Designing a minibinder for a bacterial anti-sigma factor antagonist

This site on a bacterial anti-sigma factor antagonist poses a mixed chemical problem. Its largely helical surface combines nonpolar side chains with serines and charged groups, so a binder must cover the greasy parts while accommodating their polar neighbors.

Target sequence: MEIVTKKEKGAVVVLLNGKLDAGSSPELEKEIDKIAAEGEKHLILDLAQLSYISSAGLRVILAGSKKLKNKQGSLYVSALGSMVREVFEVSGFSSIIPIFPSSDEALKKIG

Starting binder, 63 residues: MKTEFDRFIERIERGEATAEEKEYYIRKFLRRGELDPKRFMRAAFEYDKEAAEALLEIIGPFI

Predicted starting complex, target first:
């Protein structure tokens, strides 16, 4: 899985390319921890190029969302494809994670 | 009138659900098609993160 991180005004955009599963989840966890440690409060997880997510991936997102909420910030999700959206619905994640059609829309809301 | 699911959500919100109760009731409601995942995840994320992780662990083989 490839991770591309871009700092924007008011938030950090993290784009995921590939599959977020048990094998790739530690890489995302490290990136979220690094961003939070650098003092960033708002993280947009852009899933436009994500083809698959497992329960291990959802756990990393859950933990990341909690970490940012504890710092008076939030984790946001953008650009869900149909299969990944189904996983968010089945797990109930759509009720706790703000979801936007695109990272641009999420950036407008934050900032 | 409160359902069995409503009463379980209330126990989650009060921090009164044990680890054994979380696993038992999540599996029970899933088998019966009675678990509302959005209501459950909202309560679990807000009040009892172990309940959120329990749900993810139980459904993991299926997603």
């Amino acid at each position: 899985m490839e991770i591309v991180t871009k700092k924007e005004k008011g938030a950090v955009v993290v784009l995921l390319n590939g599959k977020l599963d048990a094998g790739s989840s530690p890489e995302l966890e490290k990136e979220i921890d690094k961003i939070a440690a650098e003092g960033e409060k708002h993280l947009i997880l852009d899933l436009a190029q994500l083809s698959y997510i497992s329960s291990a991936g959802l756990r990393v997102i859950l933990a990341g969302s909690k970490k940012l909420k504890n710092k008076q910030g939030s984790l946001y999700v953008s650009a869900l494809g149909s299969m990944v959206r189904e996983v968010f619905e089945v797990s109930g994640f759509s009720s706790i994670i703000p979801i936007f059609p695109s990272s641009d829309e999420a950036l407008k809301k934050i900032g | 009138m409160k359902t069995e699911f409503d009463r379980f959500i209330e126990r989650i919100e009060r921090g009164e659900a044990t680890a054994e109760e979380k696993e038992y009731y999540i599996r029970k409601f899933l088998r019966r098609g009675e678990l509302d995942p959005k209501r459950f995840m909202r309560a679990a994320f807000e009040y009892d993160k172990e309940a959120a992780e329990a749900l993810l662990e139980i459904i993991g083989p299926f997603i």

The binder meets the target mainly through helices 3 and 4. Each design makes replacements in the binder and is compared with the baseline, the best design so far. All structures and outcomes here are computed, and none has been checked in the lab.

1. Q: What does Phe45→Tyr + Lys49→Glu + Glu57→Asp do? Phe45 lies against target Leu62, Ser65, Lys66, Lys69 and Ile96. On helix 4, Lys49 has no steady partner and Glu57 grazes target Arg59.

A: The design ranks far lower, with no reliable placement on the target. The loss cannot be assigned to any one replacement.

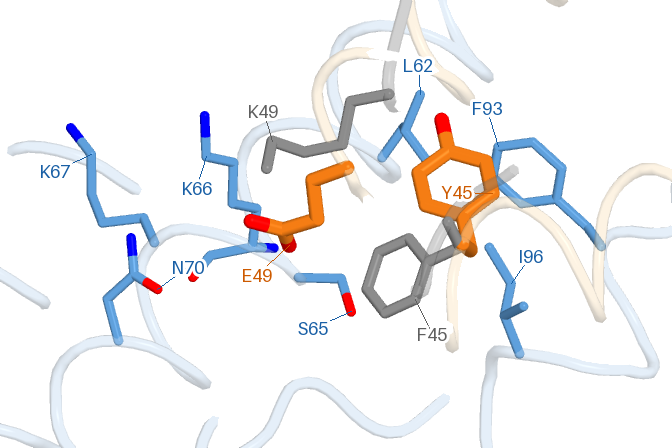
Phe45→Tyr + Lys49→Glu overlaid on the baseline pose near target Leu62, Ser65 and Lys66, with old side chains gray, new ones orange and target residues blue. Each close-up shows one of several predicted models, with close polar atoms joined by dashes; a bond that most other predictions lack is treated as absent in the text.

2. Q: How does Leu56→Phe fare? Leu56, on helix 4, nestles against target Leu58, Arg59 and Phe93.

A: It is predicted to be strongly deleterious, and the binding mode becomes uncertain. Both residues are hydrophobic, so shape is the likely issue: a rigid ring may not fit where branched leucine does.

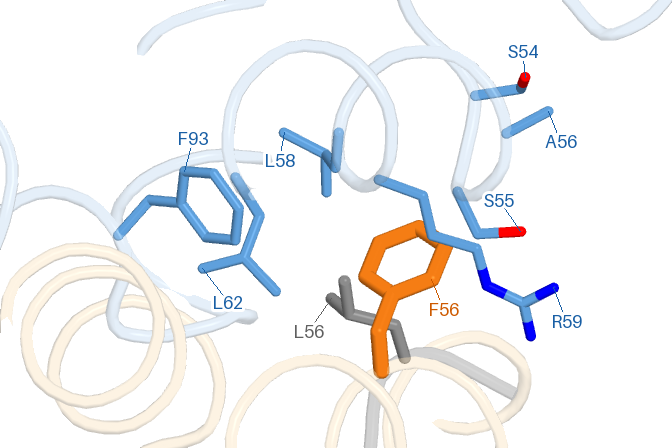
Leu56→Phe overlaid on the baseline pose near target Leu58, Arg59 and Phe93.

3. Q: What about Glu46→Met + Glu53→Tyr? Glu46, on helix 3, forms a salt bridge with target Lys69, while Glu53, on helix 4, brushes target Arg59 and Leu62.

A: The pair scores far below the baseline and yields no trustworthy complex. Methionine cannot form the salt bridge, and tyrosine adds bulk; either could matter.

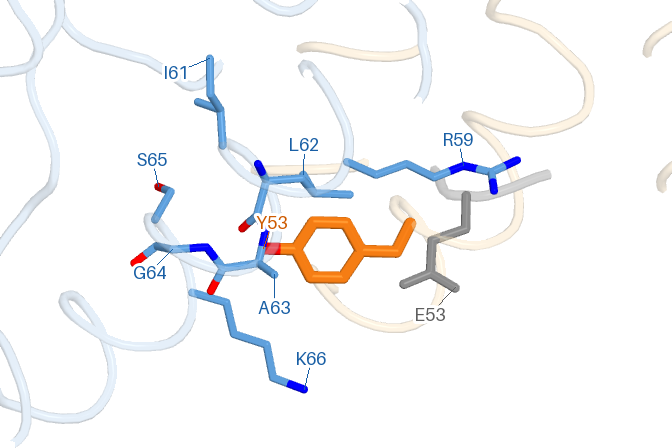
Glu53→Tyr overlaid on the baseline pose near target Arg59 and Leu62.

4. Q: What follows from Phe45→Asn + Glu53→Gln? Phe45 spans the patch between target Leu62 and Ile96, and Glu53 sits loosely by target Arg59.

A: Predicted binding diminishes sharply, leaving the pose unresolved. Small, polar asparagine probably covers the patch poorly, although losing the charge at 53 may contribute.

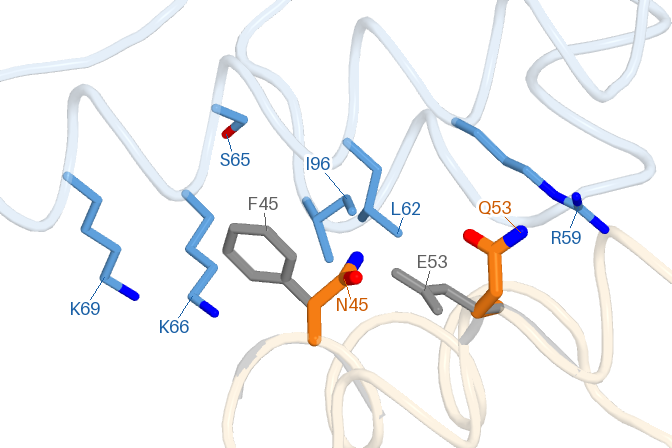
Phe45→Asn + Glu53→Gln overlaid on the baseline pose near target Arg59, Leu62 and Ile96.

5. Q: Where does Pro37→Tyr + Leu56→Thr rank? Pro37, on helix 3, skims target residues Glu89 through Gly92. Leu56 contacts target Leu58, Arg59 and Phe93.

A: It ranks far lower, and no dependable pose emerges. Threonine offers less nonpolar surface than leucine, and tyrosine is much larger than proline, but their effects are not separated.

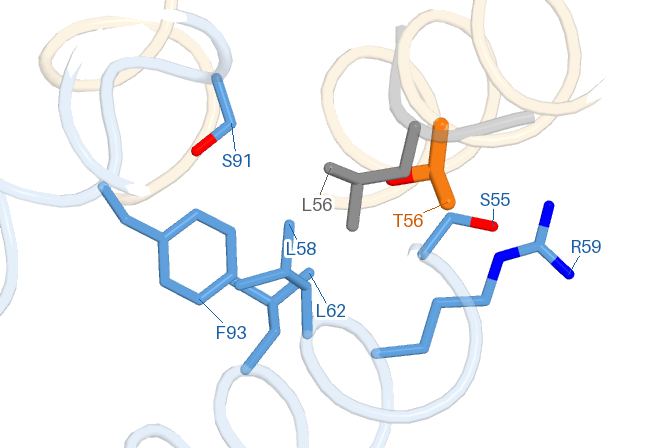
Leu56→Thr overlaid on the baseline pose near target Leu58, Arg59 and Phe93.

6. Q: What is the effect of Phe45→Trp alone? The original ring rests on target Leu62, Ile96 and their neighbors.

A: The replacement is predicted to be highly deleterious, with the docking left in doubt. Tryptophan's double ring may be too broad for this spot.

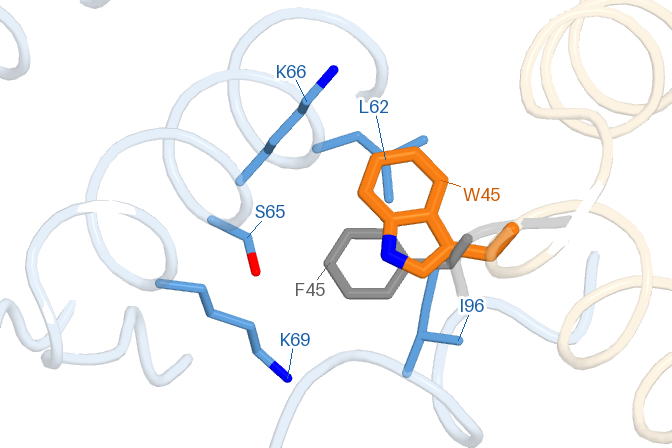
Phe45→Trp beside target Leu62, Ser65, Lys66, Lys69 and Ile96.

7. Q: How does Glu20→Ala compare? Glu20 is on helix 2 and makes no consistent contact with the target.

A: This design scores far below the baseline and lacks a credible pose. Interface contacts do not explain the result.

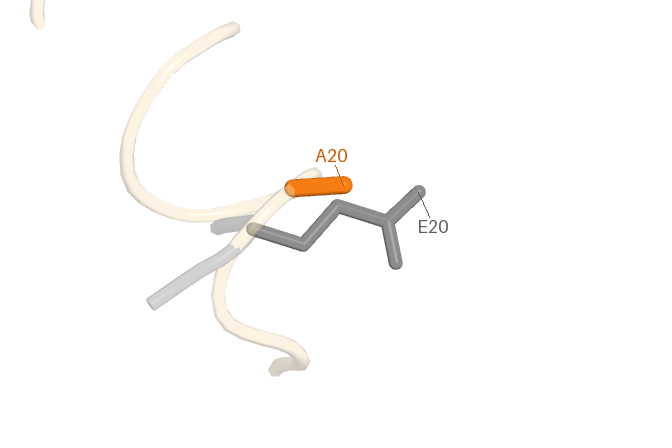
Glu20→Ala overlaid on the baseline pose, with no target residue close enough to draw.

8. Q: What comes of Phe45→Ile + Glu53→Ala + Leu56→Met? Phe45 and Leu56 cover target Leu62 and Phe93, respectively, among other residues, while Glu53 only skirts the surface.

A: The design ranks much lower, and its placement is unreliable. Positions 45 and 56 stay hydrophobic but change shape, which may disturb their fit, though Ala53 could share the blame.

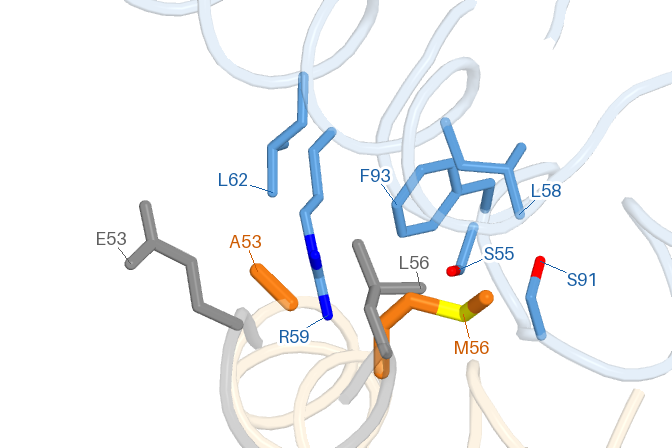
Leu56→Met + Glu53→Ala near target Leu58, Arg59, Leu62 and Phe93.

9. Q: What does Glu46→Asp + Ala52→Asp + Leu55→Tyr do? Glu46 pairs with target Lys69. On helix 4, Ala52 and Leu55 make only glancing contact with target Leu62 and Ser91, respectively.

A: The combination is predicted to be beneficial and becomes the baseline. Asp46 keeps the salt bridge, while Asp52 rests on Leu62 and pairs with target Lys66. Tyr55 lies against Ser91 and hydrogen bonds to its backbone, and binder Arg42 now reaches target Ile96. Firming up loose contacts plausibly helps, but the credit is shared.

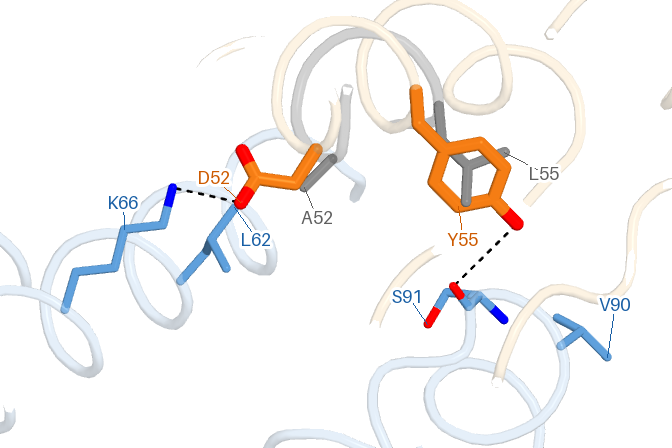
Ala52→Asp + Leu55→Tyr near target Leu62, Lys66, Val90 and Ser91.

10. Q: How does Lys38→Glu + Arg42→Glu + Lys49→Leu fare? On helix 3, Lys38 forms a salt bridge with target Glu89, and both Lys38 and Arg42 hydrogen bond with target Ser95. Arg42 also touches target Ile96 and sits near the like-charged target Lys69. Lys49 now has a backbone hydrogen bond with target Lys66.

A: It scores far below the baseline. Glu38 keeps its backbone bond to Ser95 but loses the salt bridge, Glu42 merely leans on Ser95, and Leu49 touches Lys66 without a hydrogen bond. These losses probably outweigh any relief of repulsion near Lys69.

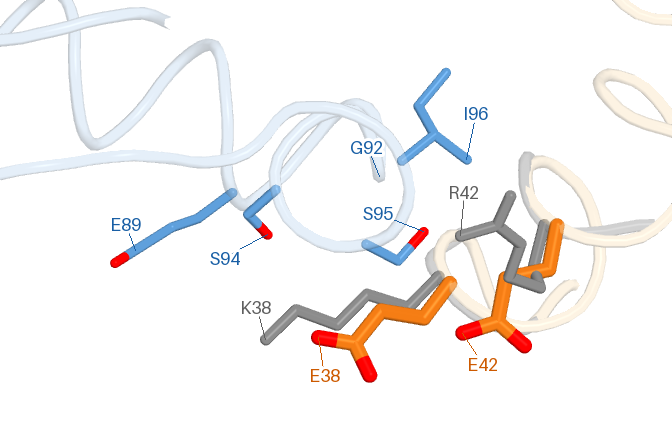
Lys38→Glu + Arg42→Glu near target Glu89, Ser95 and Ile96.

11. Q: What happens with Phe45→Tyr by itself? Phe45 still contacts target Leu62, Ser65, Lys66, Lys69 and Ile96.

A: It is predicted to boost binding and is carried forward. Tyrosine retains all those contacts and adds a hydrogen bond to Ser65, the likely source of the gain. Design 1 includes the same replacement, so its loss presumably reflects the accompanying replacements or the different baseline.

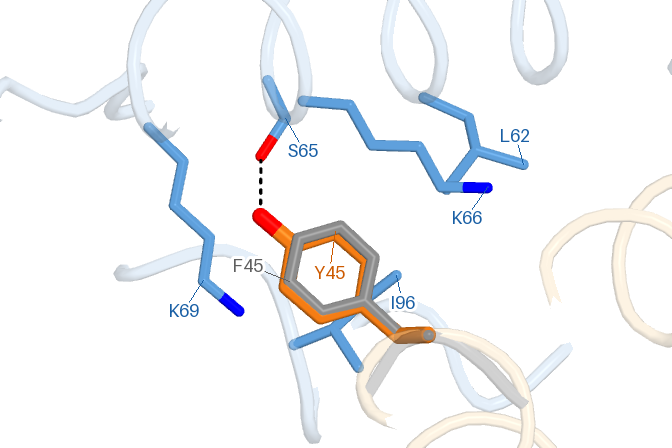
Phe45→Tyr beside target Leu62, Ser65, Lys66, Lys69 and Ile96.

12. Q: Where does Arg42→Phe rank? Arg42 hydrogen bonds to the backbone of target Ser95 and lies against target Ile96.

A: It ranks lower. Phe42 only grazes those two residues, and its ring cannot donate a hydrogen bond. Arginine's reach and polar tip seem to suit this position better.

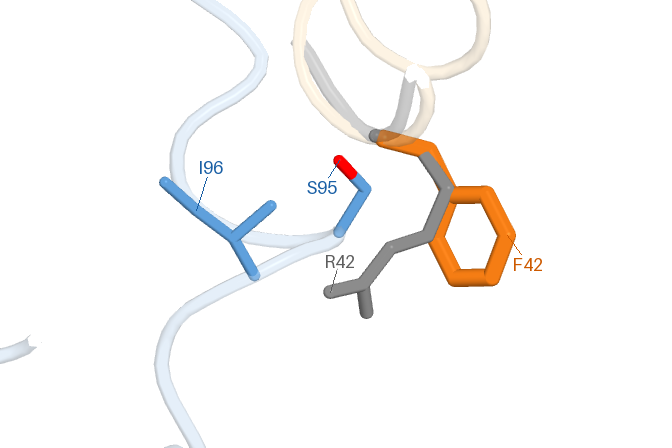
Arg42→Phe next to target Ser95 and Ile96.

13. Q: What about Asp52→Ser + Glu53→Leu? Asp52 touches target Leu62 and pairs with target Lys66, while Glu53 hardly contacts target Arg59.

A: The pair scores above the baseline and takes its place. Ser52 gives up the salt bridge and only brushes Leu62, but Leu53 settles against Arg59, perhaps along its nonpolar stem. Binder Tyr45 gains a backbone hydrogen bond with Lys66, binder Tyr55 shifts its bond from the backbone of target Ser91 to that of Val90, and binder Arg42 again nears target Lys69. Better packing may offset the lost charge pair, though neither replacement is tested alone.

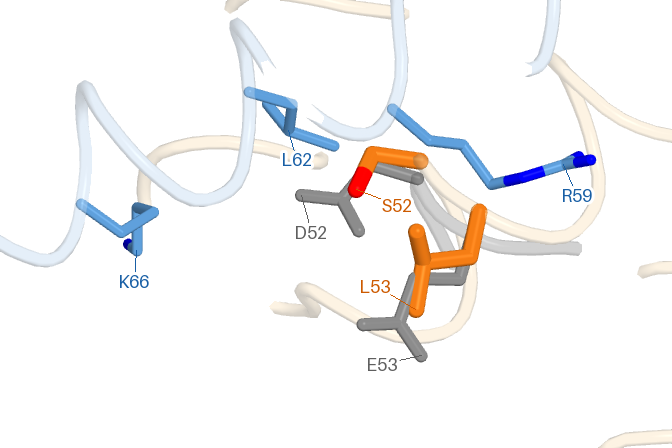
Asp52→Ser + Glu53→Leu near target Arg59, Leu62 and Lys66.

14. Q: What is the effect of Phe29→Leu? Phe29, on helix 2, has no stable contact with the target.

A: It is predicted to be strongly deleterious, and no convincing complex forms. The contacts offer no explanation, though the ring might support the binder's own fold.

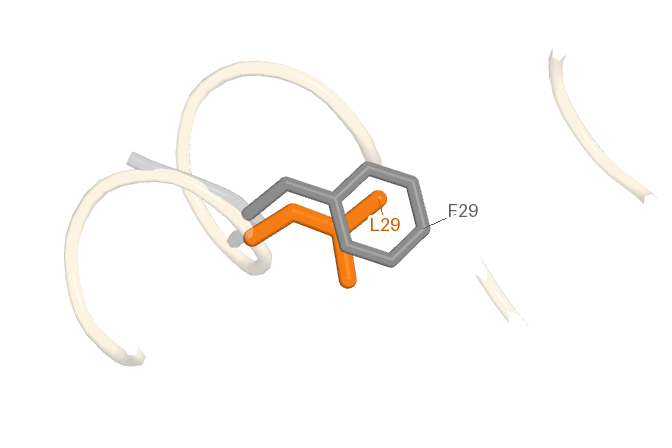
Phe29→Leu overlaid on the baseline pose, with no target residue within drawing range.

15. Q: How does Pro37→Asn + Tyr45→Gln compare? Pro37 now rests on target Val90. Tyr45 covers the patch around target Leu62 and hydrogen bonds with target Ser65 and Lys66.

A: The design ranks far lower. Asn37 bonds to the backbone of target Glu89 and Val90 and touches Gly92, but Gln45 retains only target Ile96. Binder Arg42 also loses its hold on target Ser95 and Ile96. The new hydrogen bonds apparently cannot make up for the lost contacts.

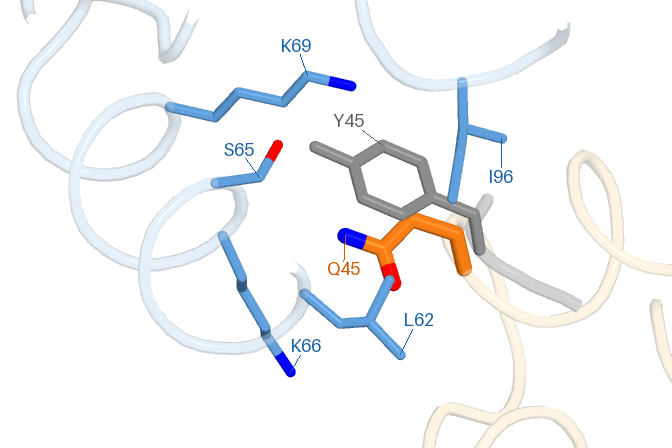
Tyr45→Gln near target Leu62, Ser65, Lys66, Lys69 and Ile96.

16. Q: What does Met41→Tyr do? Met41, on helix 3, tucks against target Gly92, Phe93 and Ile96.

A: Predicted binding diminishes greatly, and the pose becomes uncertain. Flexible methionine probably adapts to a space that a rigid ring with a polar tip cannot.

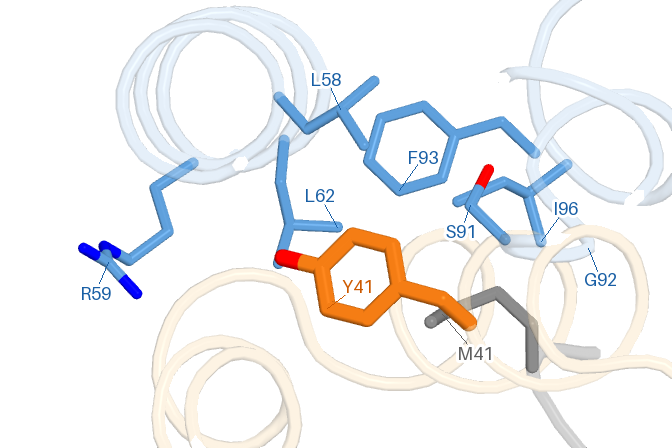
Met41→Tyr overlaid on the baseline pose near target Gly92, Phe93 and Ile96.

The best overall is design 13, which carries Phe45→Tyr + Glu46→Asp + Ala52→Ser + Glu53→Leu + Leu55→Tyr. It ranks far above the start, and its interface is predicted with confidence.

Final sequence: MKTEFDRFIERIERGEATAEEKEYYIRKFLRRGELDPKRFMRAAYDYDKEASLAYLEIIGPFI

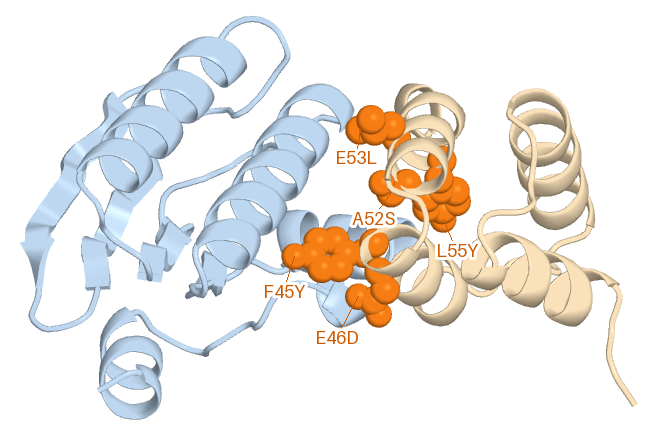
The final complex, with the target pale blue, the binder pale orange and side chains that differ from the start as orange spheres.

For this target, the predictions favor a closely fitted hydrophobic center: binder Met41 and Leu56 against target Phe93, and a single aromatic ring at binder position 45, preferably tyrosine, which covers target Leu62 and Ile96 while bonding to Ser65. Binder Ile59 and Ile63 extend the packing to target Ser91 and Ser55, though neither is varied.

Around that center, they favor binder Lys38 opposite target Glu89, Arg42 reaching the backbone of target Ser95, and an acid at 46 facing target Lys69. Binder Ser52, Leu53 and Tyr55 are also favored, with support only from combined replacements.

The predictions argue against the larger rings tried at 41, 45 and 56, phenylalanine at 42 and, less directly, smaller polar residues at 45 or reversed charges at 38 and 42. They also favor keeping binder Glu20 and Phe29, even though neither steadily touches the target.